User: A helix-borne glutamate, with tyrosines nearby, stands out at this site on a Haemophilus Fic/DOC family protein. The binder is a nanobody, numbered sequentially rather than by an antibody scheme.

Target: MREDYQLFETQIFNKYFYPNNTLKNKLSIQDKSKLLQYEDMIVSLKMPTRPKLQSFSLQEIQLLHYHLFNEIYEWAGKIRDYQTMRGKNAIFCAPKYIYSYYNKTITKRLENLIFPIKENFIYQAAYFINEFNVIHPFLDGNGRITRLFLQDLVEKNGNSIDLTKVNKDSWYMAMAHGFDTDLSLLEREIESLII

Starting nanobody: QVQLAESGGGLVQPGGSLRLSCSASGGIFPRRIMGWYRQAPGKQRELVASIEGYSRGITNYADSVKGRFTISRDNVEKRVYLEMNNLKPEDTAVYYCNAVTLMGEYWGQGTQVTVSS

Structure prediction before any mutation:
């Protein structure tokens, strides 16, 4: 029965959201549109001084998220402690396994790679950002962290990427297929963005 | 809940071959890394081979088994195989199937492989 699950969802919702589905924030802004405008402004101001990912450790990811969001959200840089999903079909990583899963699928794999990757770099990049996406470690802001992960990974490989050319619809479709273990669309997206 | 069952272990002479099989049943997770670990008496469990669940099926092998062992998977039958060739006495161990998923890590009960004259 789902009664116990619904009780936990209510407690989680009330912890992080105002009743109108706007995220609770340090400015007590309850209008969603206004919050998003302020968030965009703050993130833009923080972006030039953001930490660059070097090891791509989960700790570096948390510091990056904190840097971008700490003036807005109390939960900035904190790994979620509740289960979440995208729509009804895509269950993200269970919170108690986020650290161990990240270590096995991202950290250990990166430790075994020699940069620059000459063959299959596009595939490896698609793999890593897709794995980050399905881990989904934060309450929100995961998409922006994913793109910065990609940017820093491409730069570590000695290449450049132009994220201003991302098409939102094709990117969303590529990430949805990647969730179902088909990276082909995401590889095409990444290849088209590399200079 | 994923359940893993190994088969195919046994006794074989040095230079011989065995094929291990691991079947997975229970819940389906959208993404899995599956692999084989082994544990010899008095030693820690060590990775032997792993295979990702993505379409390219990228594999990883311990240095001690490269060129002799081959991991493969059958996504339709939900099985993972370890083909072991040119077996050596130091390959003697209990071999465990492993699955790493978004909801947890799962292990089989193990199958004994013994390489002896």
């Amino acid at each position: 029965m789902r009664e116990d699950y619904q009780l936990f969802e209510t407690q989680i919702f009330n912890k992080y959201f105002y009743p109108n589905n706007t995220l609770k924030n340090k400015l007590s802004i309850q209008d969603k549109s206004k919050l998003l405008q302020y968030e965009d402004m703050i993130v833009s101001l923080k972006m030039p001084t953001r930490p660059k990912l070097q090891s791509f450790s989960l700790q570096e990811i948390q510091l990056l998220h904190y840097h971008l969001f700490n003036e807005i959200y109390e939960w900035a840089g904190k790994i979620r402690d509740y289960q979440t999903m995208r729509g009804k079909n895509a269950i993200f990583c269970a919170p108690k396994y986020i650290y161990s899963y990240y270590n096995k699928t991202i950290t250990k794999r990166l430790e075994n790679l020699i940069f620059p990757i000459k063959e299959n770099f596009i595939y490896q990049a698609a793999y890593f950002i897709n794995e980050f996406n399905v881990i989904h470690p934060f309450l929100d802001g995961n998409g922006r962290i994913t793109r910065l992960f990609l940017q820093d990974l491409v730069e570590k490989n000695g290449n450049s990427i132009d994220l201003t050319k991302v098409n939102k619809d094709s990117w969303y479709m590529a990430m949805a297929h990647g969730f179902d273990t088909d990276l082909s669309l995401l590889e095409r997206e990444i290849e088209s963005l590399i200079i | 809940q994923v359940q893993l069952a190994e088969s195919g272990g046994g006794l074989v002479q040095p230079g011989g071959s065995l094929r291990l099989s691991c079947s997975a049943s229970g819940g389906i997770f959208p993404r899995r890394i599956m692999g084989w670990y082994r544990q010899a008496p008095g030693k820690q469990r060590e990775l032997v081979a792993s295979i990702e669940g993505y379409s390219r099926g990228i594999t990883n092998y311990a240095d001690s088994v490269k060129g002799r062992f081959t991991i493969s998977r059958d996504n339709v039958e939900k099985r993972v195989y370890l083909e072991m060739n040119n077996l050596k006495p130091e390959d003697t161990a209990v071999y465990y199937c492993n699955a790493v998923t978004l909801m947890g890590e799962y292990w089989g009960q193990g199958t004994q492989v013994t390489v002896s004259s």

How do they meet?

Model: That glutamate, target E131, pairs with binder R31 in CDR1. CDR2 lies against target Y123 and Y127, and CDR3 against target Y101 and A94. All structures and binding effects here are computed and would need experiments to confirm them.

User: Binder S55 in CDR2 only grazes target T181. What does S55G do?

Model: The design is predicted to bind about as tightly as the start, which remains the current lead. Glycine brushes target Y123 and T181, so the serine side chain probably adds little.

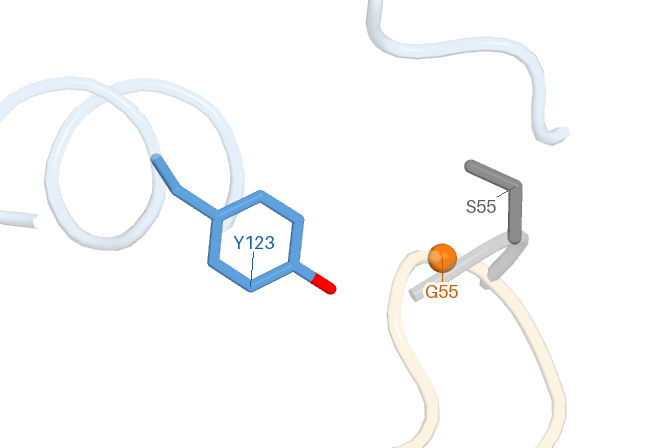
S55G near target Y123, with the old side chain gray, the new one orange and target residues blue. Only one of the repeated predictions is pictured each time, with dashes for its possible hydrogen bonds; the text counts only contacts that most of the models share.

User: Binder R56 rests on target Y123 and forms a salt bridge with E187. What about R56N?

Model: Predicted binding is essentially unchanged, and the lead stays. Asparagine keeps the Y123 contact without the salt bridge, suggesting that charge pair is dispensable.

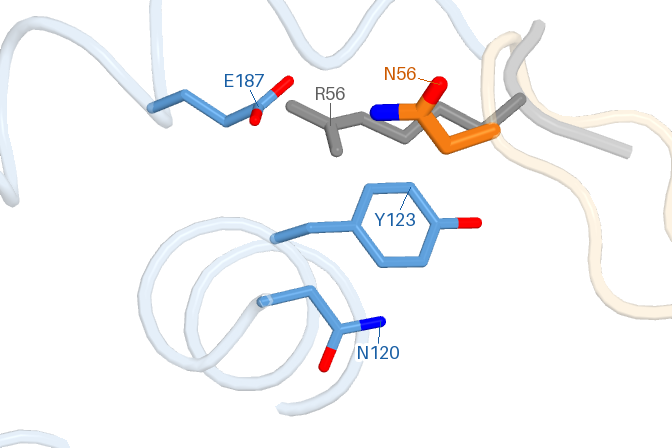
R56N with target N120, Y123 and E187.

User: Next is Y54R+V100L+L102V. Binder Y54 packs against target Y127, E131, T181 and L183, hydrogen bonding to N130 and E131. In CDR3, V100 meets target Y101 and K104, while L102 meets C93, Y101, V134 and the A94 backbone.

Model: This combination is predicted to bind more weakly and is dropped. Of the tyrosine's partners, R54 keeps only target T181. V102 loses V134, while L100 retains both contacts. Lost packing may explain the result, but no single substitution can be blamed.

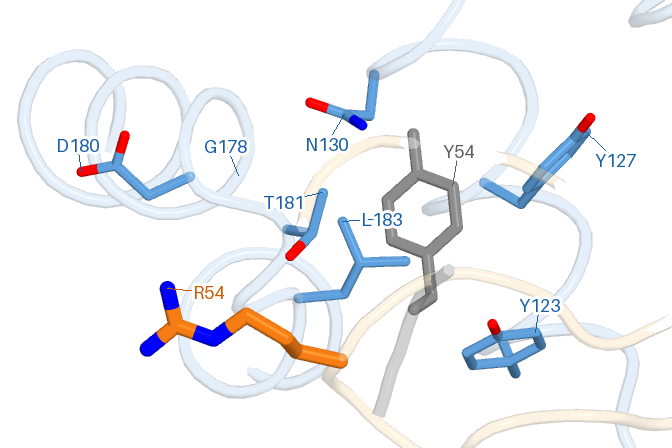
Y54R with target Y123, Y127, N130, T181 and L183.

User: And R31L+Y54G+L102I? Y54 and L102 start as before, while binder R31 pairs with target E131 and touches V134, F179 and T181.

Model: It is predicted to bind more tightly and becomes the current lead. L31 has no stable contact, G54 grazes target Y123, and I102 keeps leucine's partners. Binder R32 now pairs with target E131 and hydrogen bonds to Y101, while binder F29 reaches target I91. This CDR1 rearrangement may help, though the three substitutions cannot be separated.

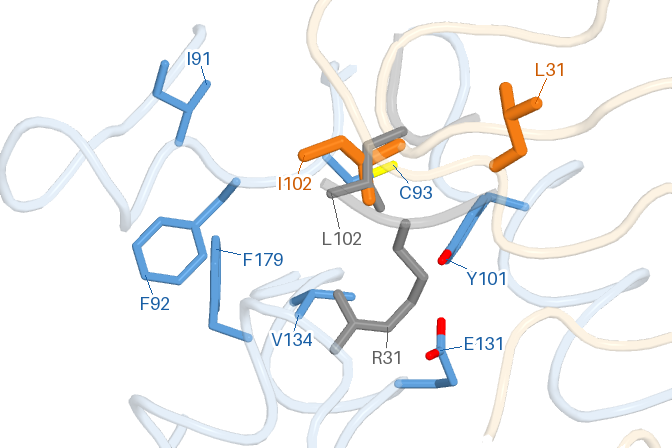
L102I and R31L with target I91, C93, Y101, E131, V134 and F179.

User: Binder R32 also hydrogen bonds to the backbone of target F179. How does R32N fare?

Model: Much weaker binding is predicted, so arginine stays. Asparagine makes no lasting contact, probably being too short to link target Y101, E131 and F179, and it has no charge to offer the glutamate.

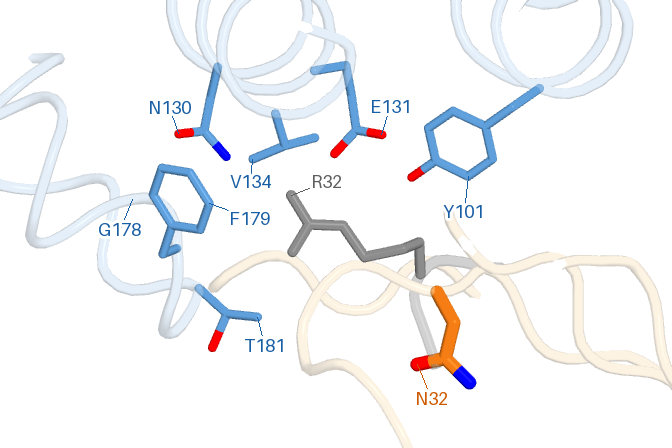
R32N with target Y101, E131, V134 and F179.

User: Binder G54 only skims target Y123. What happens with G54K?

Model: The design is predicted to bind far more weakly and is set aside. Lysine forms a salt bridge with target D180 and bonds to T181, while binder E52 loses its packing on target Y123. The new contacts may come at the cost of a shifted pose.

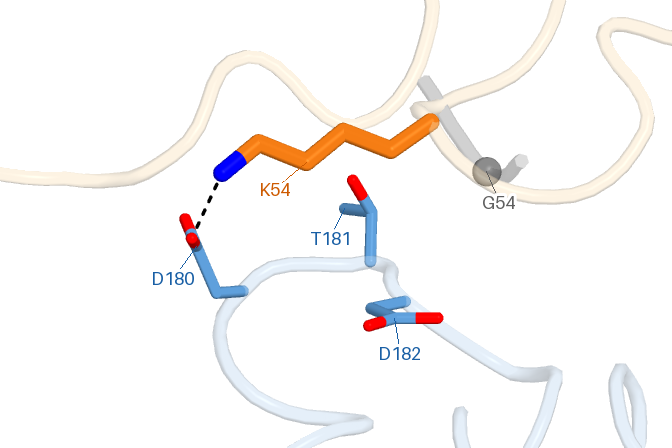
G54K with target D180, T181 and D182, the old binder overlaid on the new pose.

User: Binder E52 in CDR2 pairs with target R109, hydrogen bonds to Y123 and lies against Y123 and Y127. What of E52M?

Model: It is predicted to bind much more weakly, with no reliable pose, so glutamate stays. Methionine cannot replace the carboxylate's salt bridge or hydrogen bond, which plausibly anchor this loop.

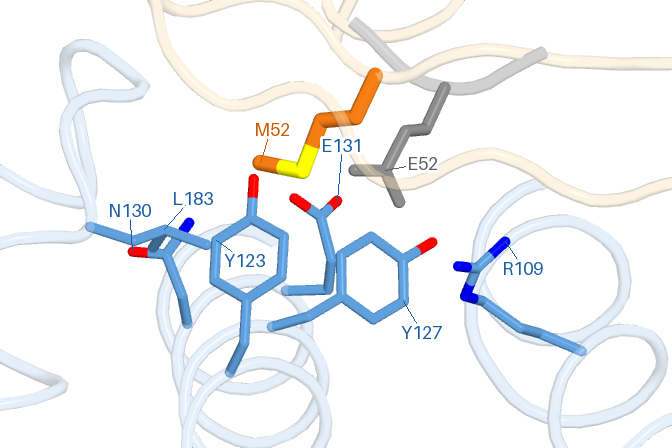
E52M with target R109, Y123 and Y127.

User: Binder I58, also in CDR2, leans on target Y123. Does I58L matter?

Model: The prediction is about level, and the lead keeps isoleucine. Leucine touches the same ring, so either aliphatic shape seems acceptable.

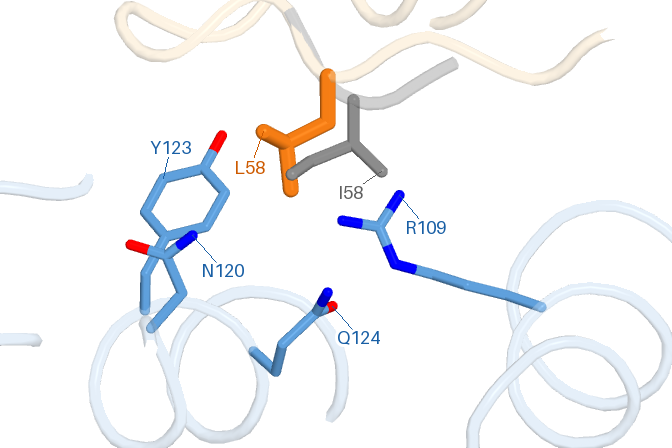
I58L with target R109, N120, Y123 and Q124.

User: Binder M103 in CDR3 sits against target A94. What about M103F?

Model: This design is predicted to bind far more weakly, and methionine remains. Phenylalanine adds target Q83 and I91, while binder E105 loses packing on target K104. The rigid ring may displace CDR3, though the contacts alone do not explain so large a drop.

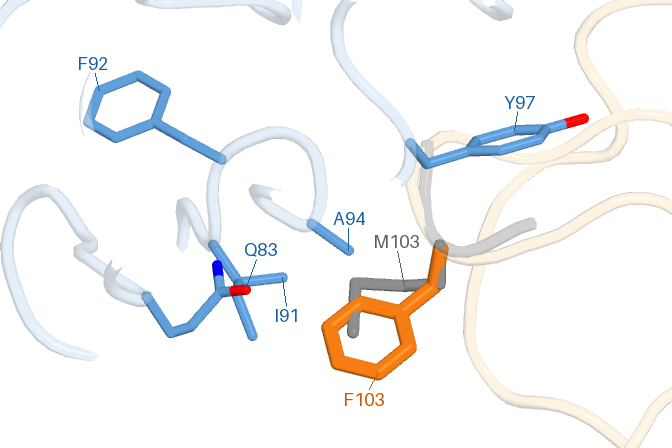
M103F with target Q83, I91 and A94.

User: Back at binder I58, on target Y123, what does I58Y do?

Model: Predicted binding weakens, so the lead holds. Tyrosine keeps Y123 and adds packing and a hydrogen bond with target N120. Its bulk may fit less well than isoleucine or leucine, despite the extra contacts.

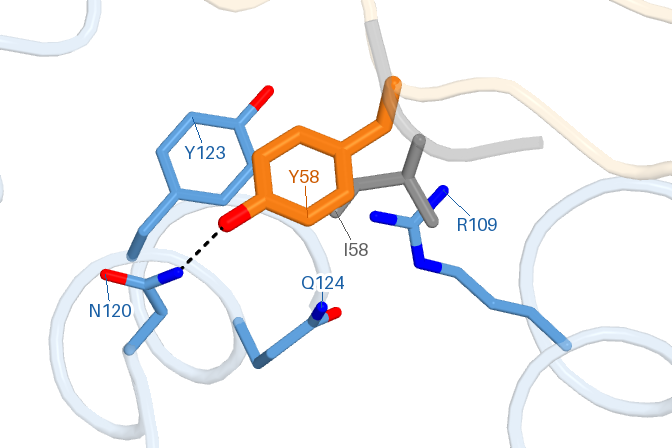
I58Y with target R109, N120, Y123 and Q124.

User: Binder T101 in CDR3 has only glancing contact with target Y101. How about T101I?

Model: It is predicted to bind much more weakly and is discarded. No trustworthy pose emerges, so the cause is uncertain. Threonine's hydroxyl or small size might support the loop's shape.

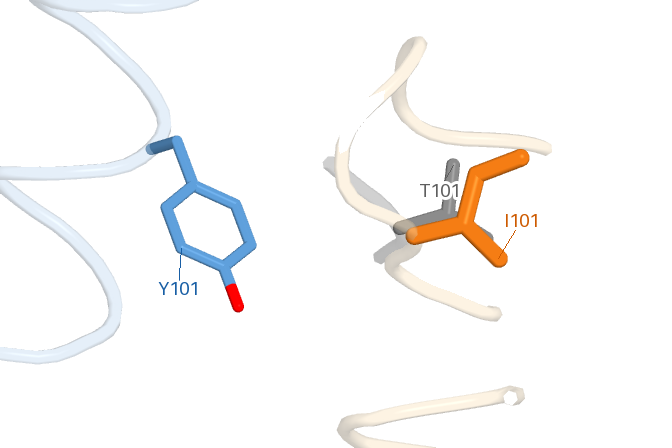
T101I beside target Y101.

User: Now F29Y+T101R+G104S. Binder F29 rests on target I91, while T101 and G104 graze target Y101 and Y97, respectively.

Model: Far weaker binding is predicted, again without a dependable pose, and none is kept. Losing the threonine could be enough, given T101I, but the other two may contribute.

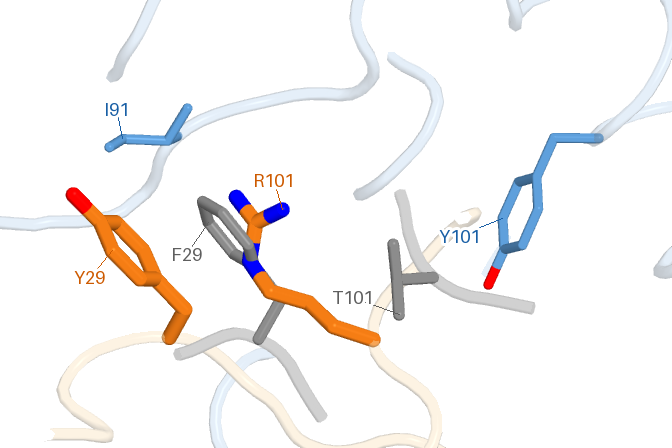
F29Y and T101R with target I91 and Y101.

User: Binder G54 still just brushes target Y123. What does G54Y give?

Model: The design is predicted to bind more tightly and takes over as the current lead. Tyrosine again packs against target Y127, E131, T181 and L183 and hydrogen bonds to N130 and E131. Its ring and hydroxyl appear to suit this partly greasy, partly polar pocket. The earlier triple substitution therefore probably gained despite Y54G.

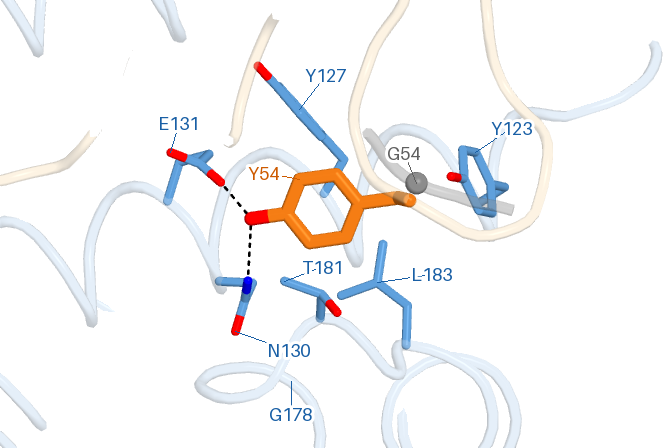
G54Y with target Y127, N130, E131, T181 and L183.

User: Binder R56 pairs with target E187 and meets Y123 through packing and a backbone hydrogen bond. And R56L?

Model: Tighter binding is predicted, making this the current lead. Leucine gives up E187 but keeps both Y123 interactions, and binder S55 gains a backbone hydrogen bond to that tyrosine. Since asparagine was neutral, the benefit probably comes from nonpolar packing rather than simply removing the charge.

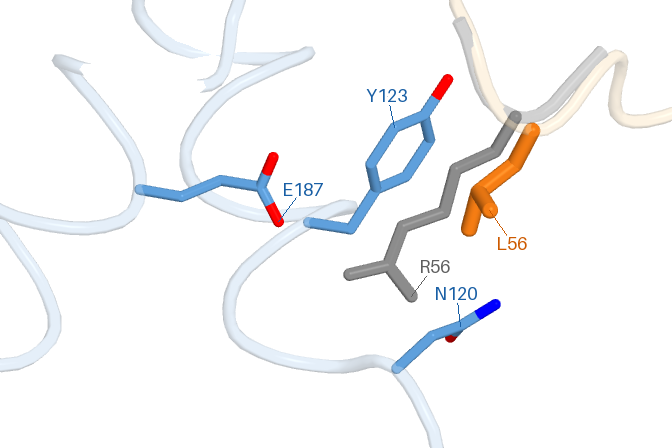
R56L with target N120, Y123 and E187.

User: What about T101F, where the binder's threonine lightly touches target Y101?

Model: It is predicted to bind more weakly, so threonine stays. Phenylalanine also only grazes Y101, while binder R32 loses target V134 and binder I58 loses its recently gained contact with target R109. As with isoleucine, the effect may be indirect, through loop shape.

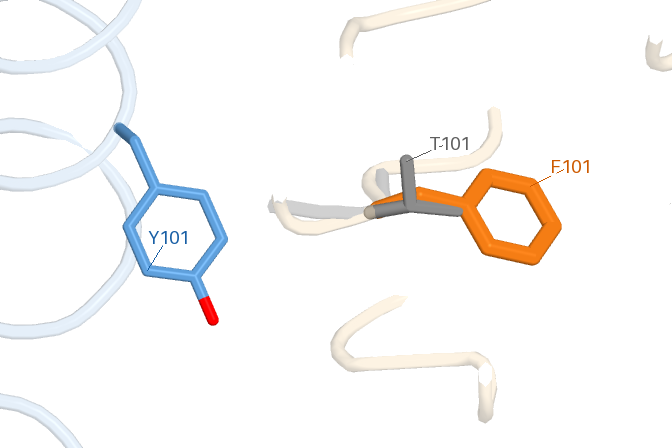
T101F beside target Y101.

User: Binder Y54 occupies the pocket by target Y127, N130 and E131. How does Y54S compare?

Model: This design is predicted to bind much more weakly and is not kept. Serine makes just a hydrogen bond to target Y123. A hydroxyl apparently needs the ring to carry it into the pocket and fill the space.

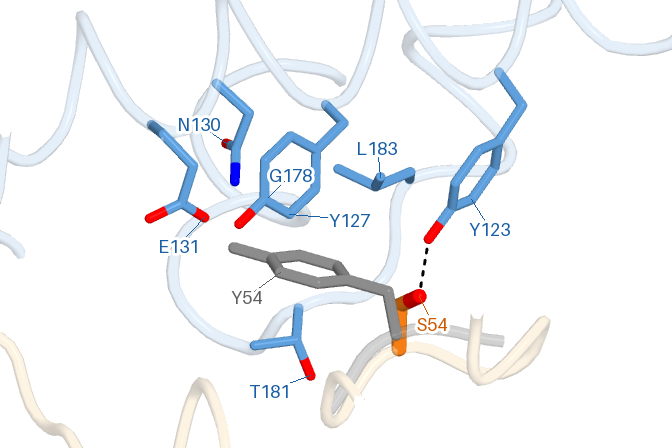
Y54S with target Y123, Y127, N130, E131, T181 and L183.

User: Binder I58 lies against target R109 and Y123. What does I58E do?

Model: Predicted binding is far weaker, so isoleucine stays. Glutamate pairs with target R109 and hydrogen bonds to Q124, but both it and binder E52 lose touch with target Y123. A second acid near R109 may disturb E52's arrangement.

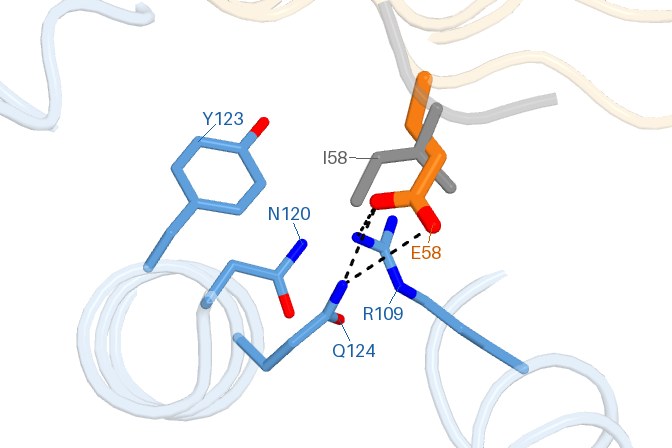
I58E with target R109, Y123 and Q124.

User: Which design is best overall?

Model: The one carrying R31L+R56L+L102I, with the original Y54 restored. It is predicted to bind much more tightly than the start, with a confidently modelled interface.

Its sequence: QVQLAESGGGLVQPGGSLRLSCSASGGIFPLRIMGWYRQAPGKQRELVASIEGYSLGITNYADSVKGRFTISRDNVEKRVYLEMNNLKPEDTAVYYCNAVTIMGEYWGQGTQVTVSS

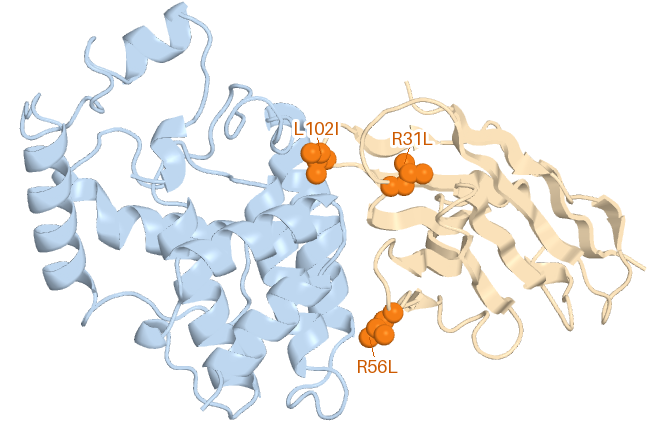
The final complex, with the target pale blue, the binder pale orange and side chains that differ from the start as orange spheres.

User: So what does this target want from a binder?

Model: The predictions favor three anchors: arginine at binder 32 for target E131 and the F179 backbone, glutamate at 52 for target R109 and Y123, and tyrosine at 54 for the pocket around target Y127, N130 and E131. Against target Y123, they favor aliphatic side chains, with leucine at binder 56 and isoleucine or leucine at 58.

In CDR3, they favor keeping T101 and the flexible M103. Binder I102 covers target C93, Y101 and V134, although its benefit, like that of L31, is never isolated.

They disfavor replacing the anchors, larger side chains at binder 101, aromatic rings at 58 or 103, and charges at 54 or 58. New salt bridges at those last two positions accompany much weaker predicted binding, so an added contact seems worthwhile only if the existing fit survives.